Substitutions in a minibinder against a Tim44-like domain

The target is a Tim44-like domain-containing protein from Reticulomyxa filosa, possibly one domain of a longer chain. Its site combines a helical patch with the face of a neighbouring β-sheet.

Target sequence: MQTEQSRAMDTLREVVDDFWTEDFLPEFQERIWPIICSAYLKDDIDYLSKICVGDALMFCRTMIDQRKQTNRQLSHQILWYDAVELVDTKLSKDRRPQLIVTASVHTVDCVYDRTTKEIVEGSESLIANNMFYLILEPNVDENYLKNTGHPWQIRTLQTSKQKQLV

Starting binder, 88 residues: NEEEEDALRVNFFNYLIDYLEDDSEESSIFDDDDDVKDNVKDLFVDFLKDSPDFADADDDEVDDLFDDFVDDDLFDLLIVILDRRRRR

Computed backbone of the complex, before any changes:
């Protein structure tokens, strides 16, 4: 009898040729995650709309719209990335293969007014540990790969922030 | 409307995730996996009382919103978050 994780991995390998966790993690951590993280901090809705679907897209649009309405801009300063973990491989109810990933990044905990560039929250000396929880699904459509540079769609995205004193 | 529900959903998710990541004694009520969904629903009900557009929702409307907001994907993420918390 095959486990759900084993069925999910088999289904994933049908979609992504030669998928191995030990190949995925370095590629995601070193190349793909920094692109996603930078786009998120910069409110790059054009890129985020390409890679996010479903709840992740709704989350990004809502957060960006709220920042626009309040004239807020997040600091773009990334101080360092922490290790990315592949927490689970599963199938959705619709039998779509999914990867559950946690990714952490330390950033300057500071929010600016978009117009004046004055600090409205936090400070440039504060560090936040940002945890991201991602559900990824493969998309190997030729146009998708050309437009995004990688086969990973974000189905669900959630974040949390823990403040640290410097 | 749809934009109001999207904002409510995002605001609830942000509230819930921050609550679960907080080391306070109140977040320890999620230490038992069997009670997670019921405990999240209790938080959702309390969260709605402060919502300007949904404070007066009846029980059936609350149940429908909760089932829509806390789907299987979010629940899987909640378990991941709780497992991380337990490892701390």
């Amino acid at each position: 009898m095959q486990t759900e994780q084993s069925r999910a991995m088999d289904t994933l390998r049908e979609v992504v040729d030669d998928f191995w966790t030990e190949d995925f993690l370095p590629e995601f951590q070193e190349r793909i995650w920094p692109i996603i993280c930078s786009a998120y901090l910069k409110d790059d809705i054009d890129y985020l709309s390409k890679i996010c679907v479903g709840d992740a897209l709704m989350f990004c649009r809502t957060m960006i719209d709220q920042r626009k309405q309040t004239n807020r801009q997040l600091s773009h300063q990334i101080l360092w990335y922490d290790a990315v973990e592949l927490v689970d491989t599963k199938l959705s109810k619709d039998r779509r293969p999914q990867l559950i990933v946690t990714a952490s990044v330390h950033t300057v905990d500071c929010v600016y007014d978009r117009t004046t560039k004055e600090i409205v929250e936090g400070s440039e000396s504060l560090i936040a540990n940002n945890m991201f929880y991602l559900i990824l699904e493969p998309n190997v459509d030729e146009n998708y790969l050309k437009n995004t540079g990688h086969p990973w769609q974000i189905r669900t995205l959630q974040t949390s922030k823990q403040k640290q004193l410097v | 409307n749809e934009e109001e529900e999207d904002a409510l959903r995002v605001n609830f998710f942000n509230y819930l995730i921050d609550y679960l990541e907080d080391d306070s004694e109140e977040s320890s009520i999620f230490d038992d996996d069997d009670d997670v969904k019921d405990n999240v629903k209790d938080l959702f009900v309390d969260f709605l009382k402060d919502s300007p557009d949904f404070a007066d929702a009846d029980d059936d409307e609350v149940d429908d919103l909760f089932d829509d907001f806390v789907d299987d994907d979010l629940f899987d993420l909640l378990i991941v978050i709780l497992d991380r918390r337990r490892r701390r």

At the start, binder helix 1 runs from the target's helical patch (D55, M58, F59, T62) to strand residues Q158 and S160. Binder helix 5 lies across the sheet, meeting target Y133, I135, T156 and K90. All structures here are computed, as is every verdict on whether binding rises, falls or stays level; nothing is measured. Substitutions are always in the binder, and the residues they touch belong to the target.

1. The mutant combines Y19F and L74Y. Y19, in helix 1, has no steady target contact, while L74, in helix 5, rests on target Q158. With the starting design as reference, predicted affinity increases. F19 stays out of the interface, but Y74 lies against target D55 and T156 and hydrogen-bonds to the L157 backbone. Tyrosine's longer reach and polar tip plausibly explain the gain, though it is not tested alone. Both substitutions enter the working design.

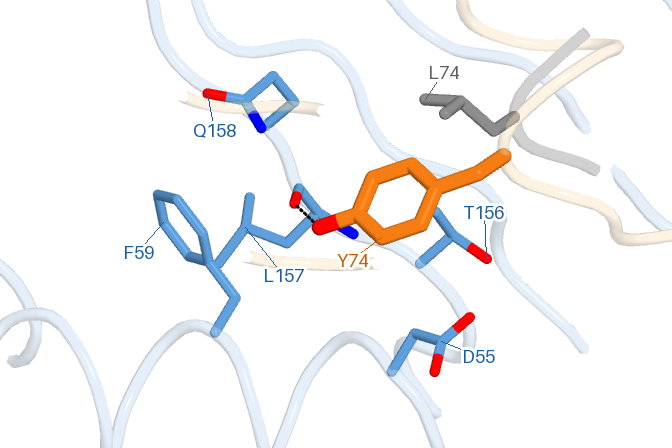
L74Y near target D55, T156, L157 and Q158, with the old side chain gray, the new one orange and target residues blue. Here and below, any dashes link polar atoms that lie close in one sampled model; the text follows the consensus of the predictions, so the two can differ.

2. The substitutions are V10A, E21A, D73N and D76E. In helix 1, V10 sits against target M58, F59 and T62, and E21 touches S160 and hydrogen-bonds to the K161 backbone. In helix 5, D73 and D76 both form salt bridges with target K90. Computed annotation: strongly affinity-reducing. No reliable placement emerges, so new contacts cannot be read. Removing one charge beside K90 and lengthening the other may matter, but no single cause can be picked out.

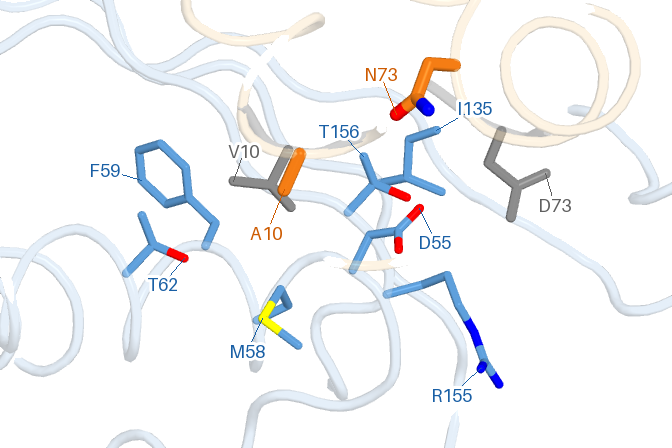
D73N and V10A, with the designs superimposed, near target M58, F59, T62, I135 and T156.

3. This mutant carries A7Y, V10I, D72K and L77S. A7 grazes target M58, V10 covers the helical patch, D72 lies near the similarly charged D55, and L77 nestles among Y133, I135 and T156. Predicted outcome: a large loss of affinity. The bound arrangement is uncertain. Serine is too small and polar to replace leucine on a largely hydrophobic sheet surface, which makes L77S a reasonable suspect among the four.

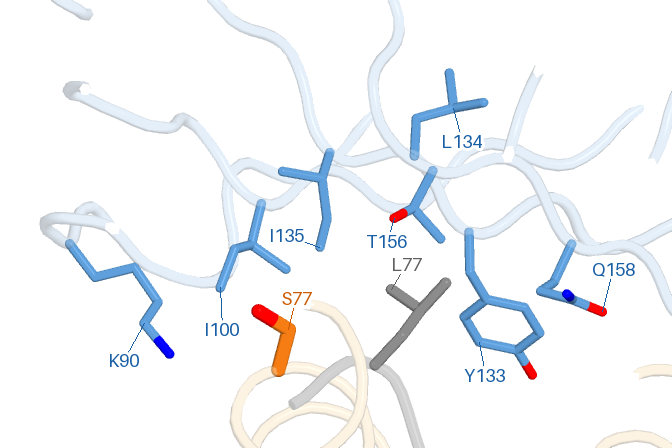
L77S near target I100, Y133, I135, T156 and Q158.

4. N11Y, I17T, E21H and R88T come together. I17 leans on target Q158 and S160, and E21 engages S160 and K161. N11 only brushes target T62, as the terminal R88 does Q162. As a result of these substitutions, predicted affinity falls sharply. Y11 gains contact with T62 and H21 hydrogen-bonds to S160, but the K161 bond goes, T17 hardly reaches the strand, and T88 has no steady partner. A looser fit along this strand may outweigh the additions.

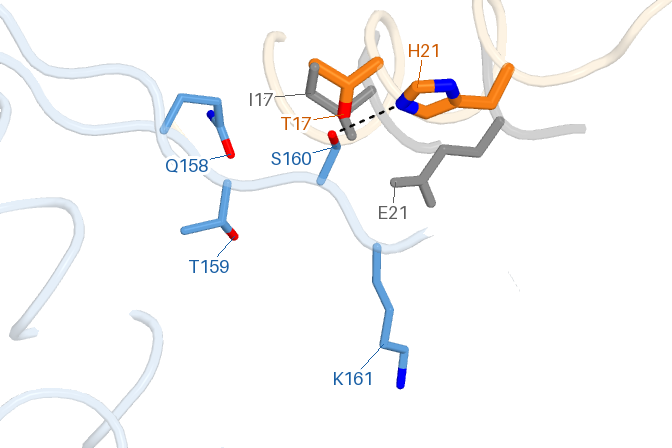
I17T and E21H beside target Q158, T159, S160 and K161.

5. The set is E3S, V10H, D71H and R88K. V10 contacts target M58, F59 and T62, whereas E3, D71 and R88 only skim M58, K93 and Q162, respectively. Relative to the working design, modelled affinity decreases greatly. H10 keeps M58 and F59 but loses T62, and the other new residues contribute little contact. Binder R9 loses its salt bridge to target D55, and E21 and Y74 lose their backbone hydrogen bonds. A bulky, polar imidazole on the hydrophobic patch could be displacing the binder.

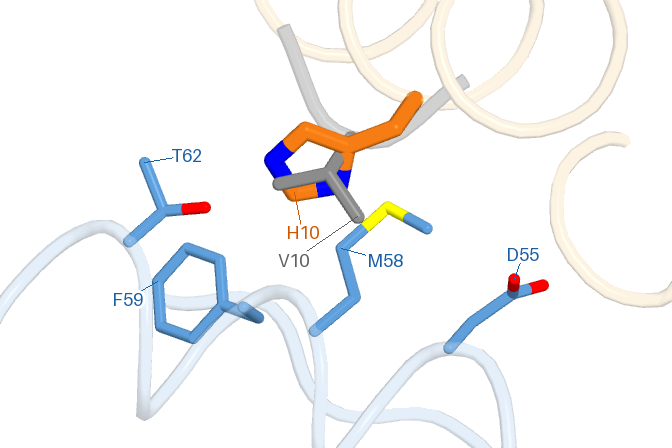
V10H near target D55, M58, F59 and T62.

6. The substitutions are D6A, V10A, I17V and A57L. D6 lightly touches target D55 and M58, V10 spans M58, F59 and T62, and I17 meets Q158 and S160. A57 is in a loop without steady target contact. Predicted annotation: affinity-enhancing. The binder shifts, with A6 settling against M58 and T62, A10 against F59 and V17 against S160; L57 stays free. Binder F13 now reaches target Y133, although E21 lets go of S160 and K161. Smaller side chains, and one less acid near D55, probably let helix 1 seat better. V10A also appeared in mutant 2, so the gain is best assigned to the combination. All four join the working design.

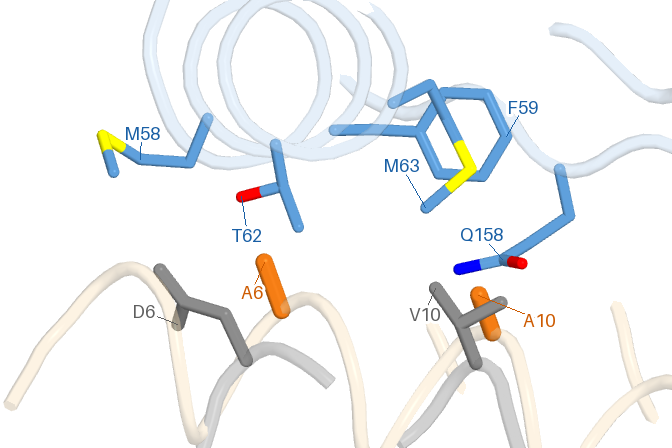
V10A and D6A, with the designs superimposed, near target M58, F59, T62 and M63.

7. A10L is paired with F13T. A10 faces target F59, and the F13 ring rests on Y133 and Q158. The calculation gives a large loss of affinity. L10 reaches M63 as well as F59, and T13 hydrogen-bonds to Q158 but loses Y133. Binder N14 also releases target T159 and S160. Lost aromatic contact, extra bulk lifting the helix, or both could be responsible.

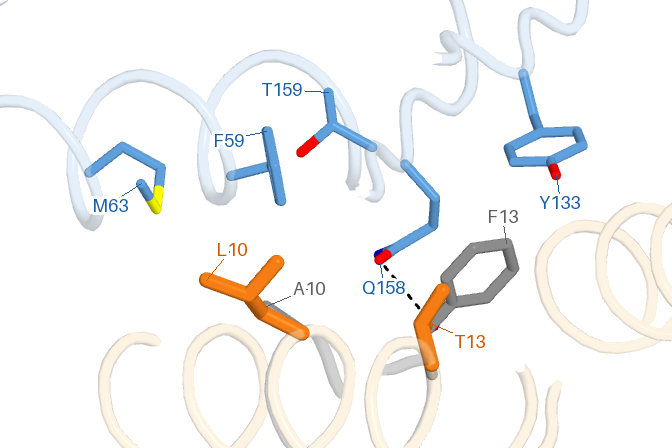
A10L and F13T near target F59, M63, Y133 and Q158.

8. This mutant has N14Q and I81A. N14, in helix 1, touches target S160 and hydrogen-bonds to the T159 backbone; I81, in helix 5, contacts Y133. With these changes, predicted affinity holds about level. Q14 keeps S160 and bonds to the K161 backbone instead, while A81 still touches Y133. The longer amide seems to trade one hydrogen bond for another, and position 81 appears not to need its bulk. Neither substitution is carried forward.

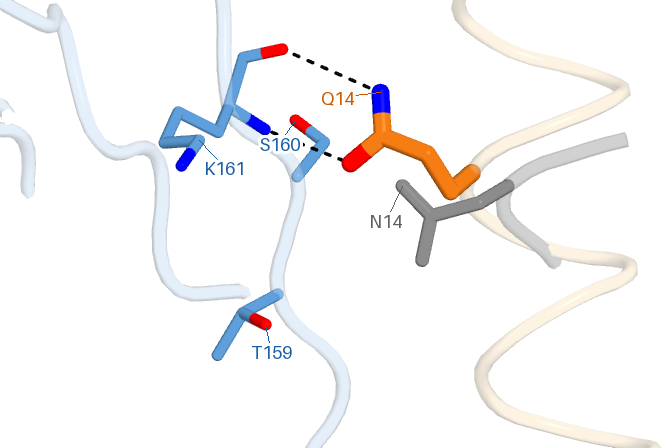
N14Q alongside target T159, S160 and K161.

9. The substitutions are E3P, A10V, E21D and D73W. E3 lies near the acidic target D65, A10 touches F59, E21 grazes Q162, and D73 sits against I135 and T156. Against the working design, computed affinity decreases steeply. The binder finds no dependable position. Tryptophan may crowd the sheet, valine may crowd F59, and proline may disturb the start of helix 1, but these effects cannot be separated.

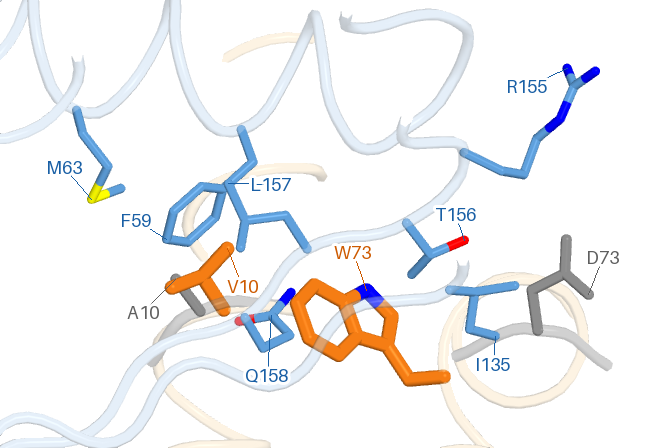
D73W and A10V, with the designs superimposed, near target F59, M63, I135 and T156.

10. A6D, A10V, V17I and Y74L restore four starting residues. A6 touches target M58 and T62, A10 touches F59, V17 touches S160, and Y74 now contacts only Q158. The prediction classes the set as affinity-reducing. V10 spreads over M58, F59, T62 and M63, D6 keeps only M58, and I17 and L74 keep their predecessors' partners. Binder F13 loses target Y133. Broader contact at position 10 thus brings no net benefit here, perhaps because it holds the helix in its earlier seating. The retained F19 and L57 are not enough to preserve the predicted gains.

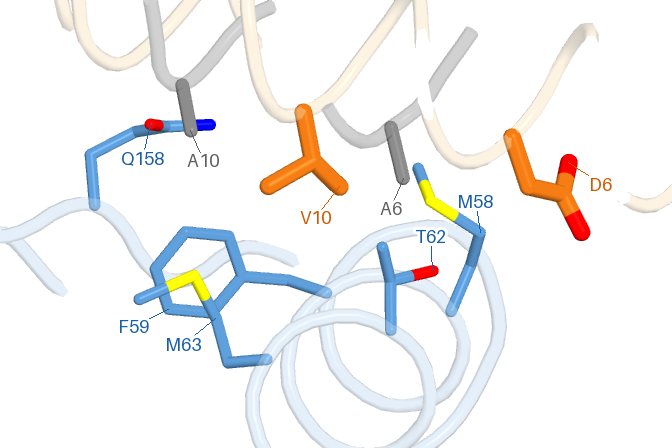
A10V and A6D near target M58, F59, T62 and M63.

11. R9G accompanies F13L in helix 1. R9 makes only glancing contact with target D55 and Q158, while F13 lies on Y133 and Q158. Predicted outcome: a major loss of affinity. The binder moves, G9 has no steady contact, L13 keeps only Q158, and binder E2 and A6 leave target M58. Like threonine, leucine at position 13 misses Y133, suggesting that the ring matters. Glycine may also weaken the helix.

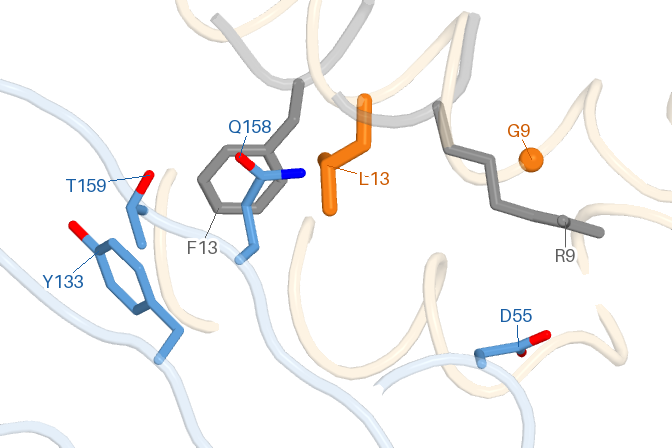
F13L and R9G near target D55, Y133, Q158 and T159.

12. The mutant combines F13Y, D72P, L77I and R84Q. F13 meets target Y133 and Q158, and L77 touches both along with I135 and T156. D72 forms a salt bridge with target K93, and R84 with E85. Following these substitutions, expected affinity drops heavily. The model gives no trustworthy complex. Both salt bridges lose their binder charge, and an added hydroxyl at 13 or β-branching at 77 could spoil a close fit. The shares of blame are unknown.

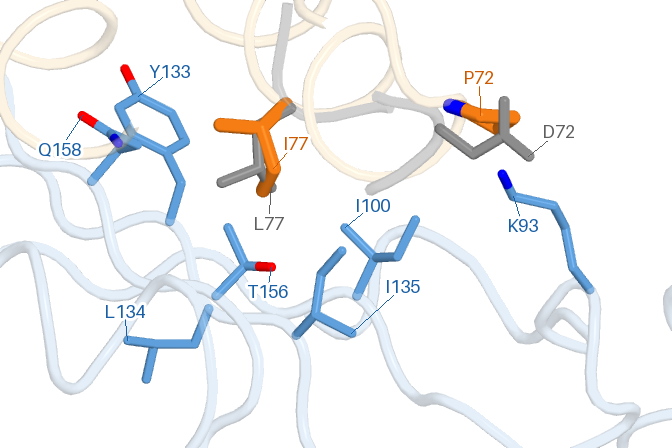
L77I and D72P near target K93, Y133, I135 and T156.

13. A10G is made with D76S. A10 contacts target F59; D76 lies against I100 and K90, forming a salt bridge with the lysine. Compared with the working design, predicted affinity decreases greatly. G10 has no steady contact, and S76 still touches K90 but loses both the salt bridge and I100. Either loss could matter, as could glycine's poor helix propensity.

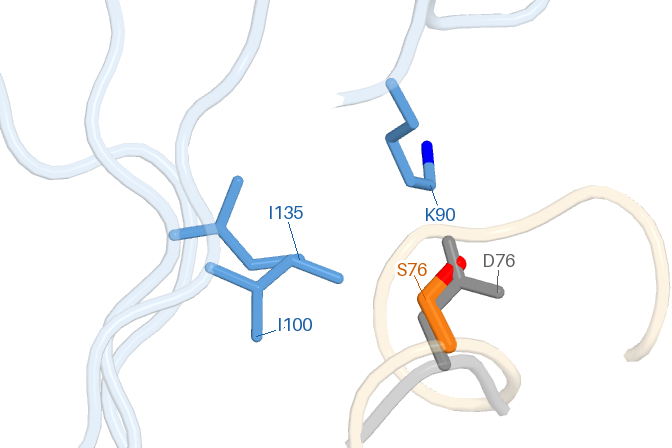
D76S near target K90, I100 and I135.

14. The substitutions are D59P in helix 4 and R86K in helix 5. Neither original residue steadily touches the target. Computed annotation: roughly affinity-neutral. The replacements also stay clear of the interface, which probably explains the tolerance, even for proline. The working design is unchanged.

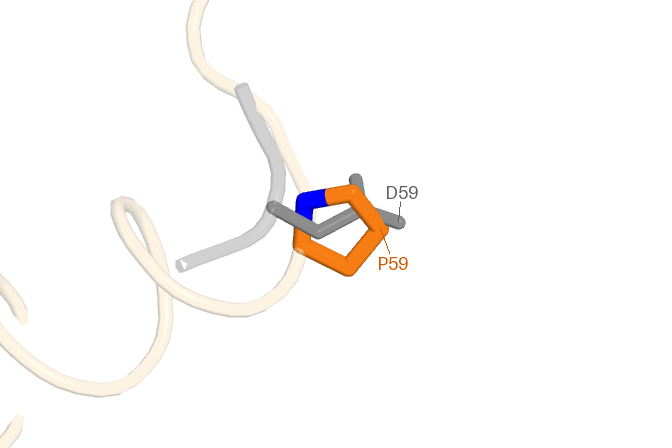
D59P, with no target residue close enough to be drawn.

15. A7L is combined with N14Q. A7 brushes target T62 and Q66, and N14 engages S160 and the T159 backbone. Predicted outcome: essentially no change in affinity. L7 makes fuller contact with T62 and Q66, and Q14 again bonds to the K161 backbone. Leucine may gain little from these polar partners at the edge of the patch. Neither change is kept.

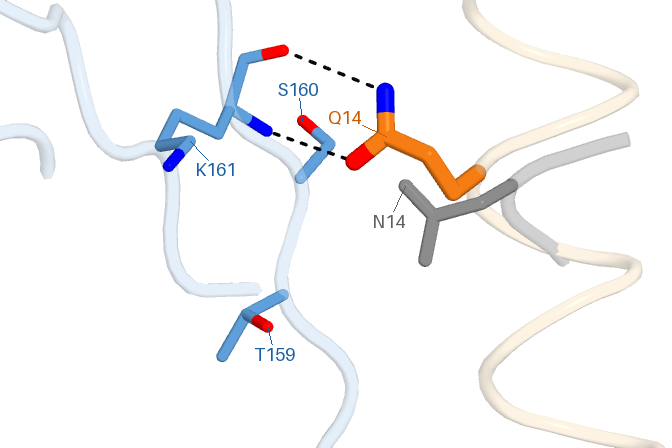
N14Q near target T159, S160 and K161.

16. N14Q is paired with L82I. N14 contacts target T159 and S160, while L82, in helix 5, has no steady partner. As a result of the pair, modelled affinity holds roughly constant. Q14 shifts its hydrogen bond to K161, and I82 remains outside the interface. Binder D76 loses target I100, a contact that therefore seems dispensable. The working design stays as it is.

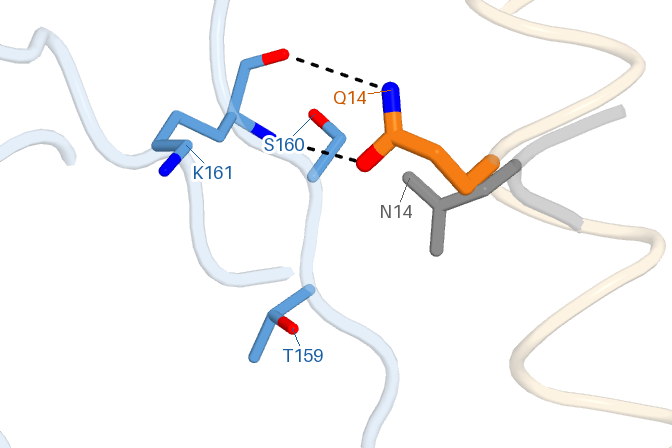
N14Q beside target T159, S160 and K161.

17. This mutant carries E4A and N14Q. E4, early in helix 1, makes no lasting contact, and N14 lies along target T159 and S160. With the working design as reference, predicted affinity is about maintained. A4 stays free, and Q14 repeats its bond to the K161 backbone. The strand appears to accept either amide length. The pair is not adopted.

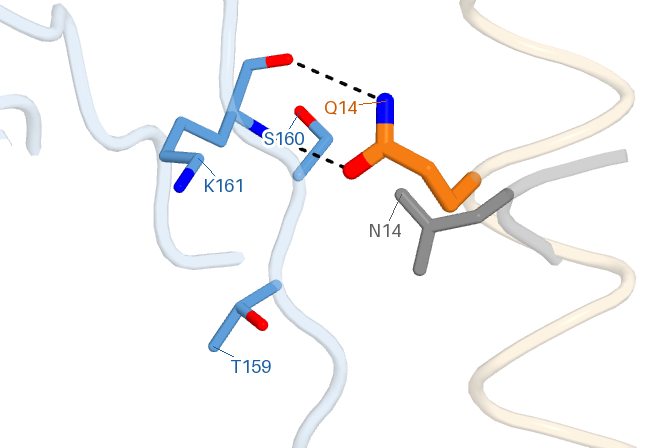
N14Q next to target T159, S160 and K161.

18. The substitutions are E3R, V17L, D18T and R84I. E3 is near the negative charge of target D65, V17 rests on S160, D18 has no steady partner, and R84 pairs with E85. Predicted annotation: strongly affinity-reducing. The binder shifts. R3 contacts M58 rather than pairing with D65, L17 only skims the sheet, T18 stays free, and I84 exchanges the salt bridge for contact with target V87. Binder F13 loses Y133 and A6 loses T62. The lost charge pair and a poorer fit at position 17 are both possible causes.

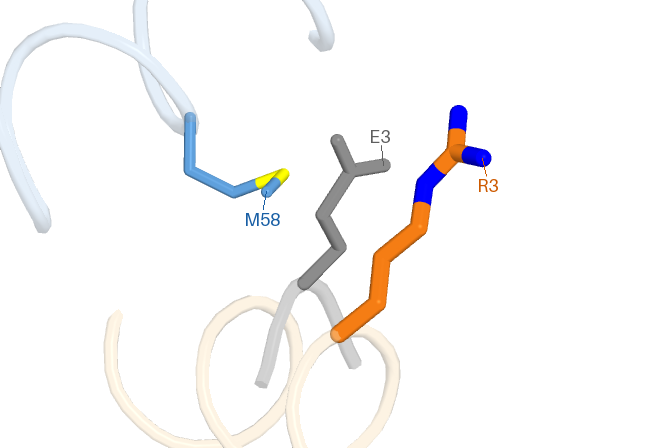
E3R, with the designs superimposed, near target M58.

The best design overall is mutant 6, which carries D6A, V10A, I17V, Y19F, A57L and L74Y relative to the start. It is predicted to bind better than the starting design, and its interface is modelled with confidence.

Final binder: NEEEEAALRANFFNYLVDFLEDDSEESSIFDDDDDVKDNVKDLFVDFLKDSPDFADLDDDEVDDLFDDFVDDDYFDLLIVILDRRRRR

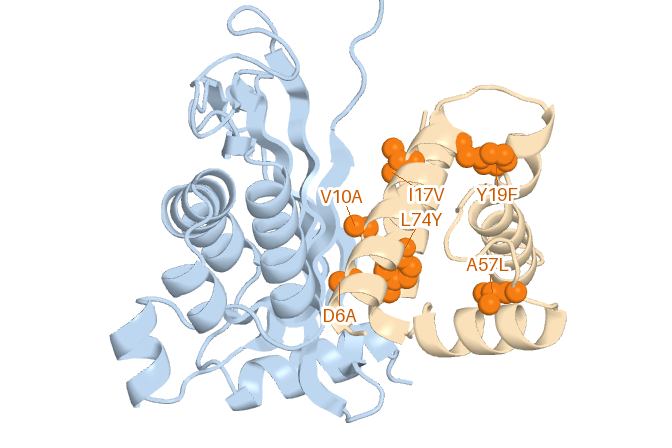
The whole final complex, with the target pale blue, the binder pale orange and side chains that differ from the start as orange spheres.

For this target, the predictions favor a compact face on binder helix 1: alanine at 6 and 10 against target M58, T62 and F59, and valine at 17 against S160. They favor phenylalanine at 13, reaching target Y133 and Q158, and accept asparagine or glutamine at 14 for a backbone hydrogen bond.

On helix 5, they favor keeping L77 and V80 on the hydrophobic sheet surface around target Y133, with tyrosine at 74 beside Q158, while position 81 tolerates alanine. Complementary charges flank this surface: binder D72 with target K93, binder D76 with target K90, and binder R84 and R87 with target E85.

The predictions discourage bulky side chains at 10, glycine at 9 or 10, loss of the ring at 13, a small polar residue at 77, and removal of the flanking salt bridges. Because every mutant changes several residues, these preferences are inferred from combinations. Overall, they favor well-seated helices over larger side chains that merely add contacts.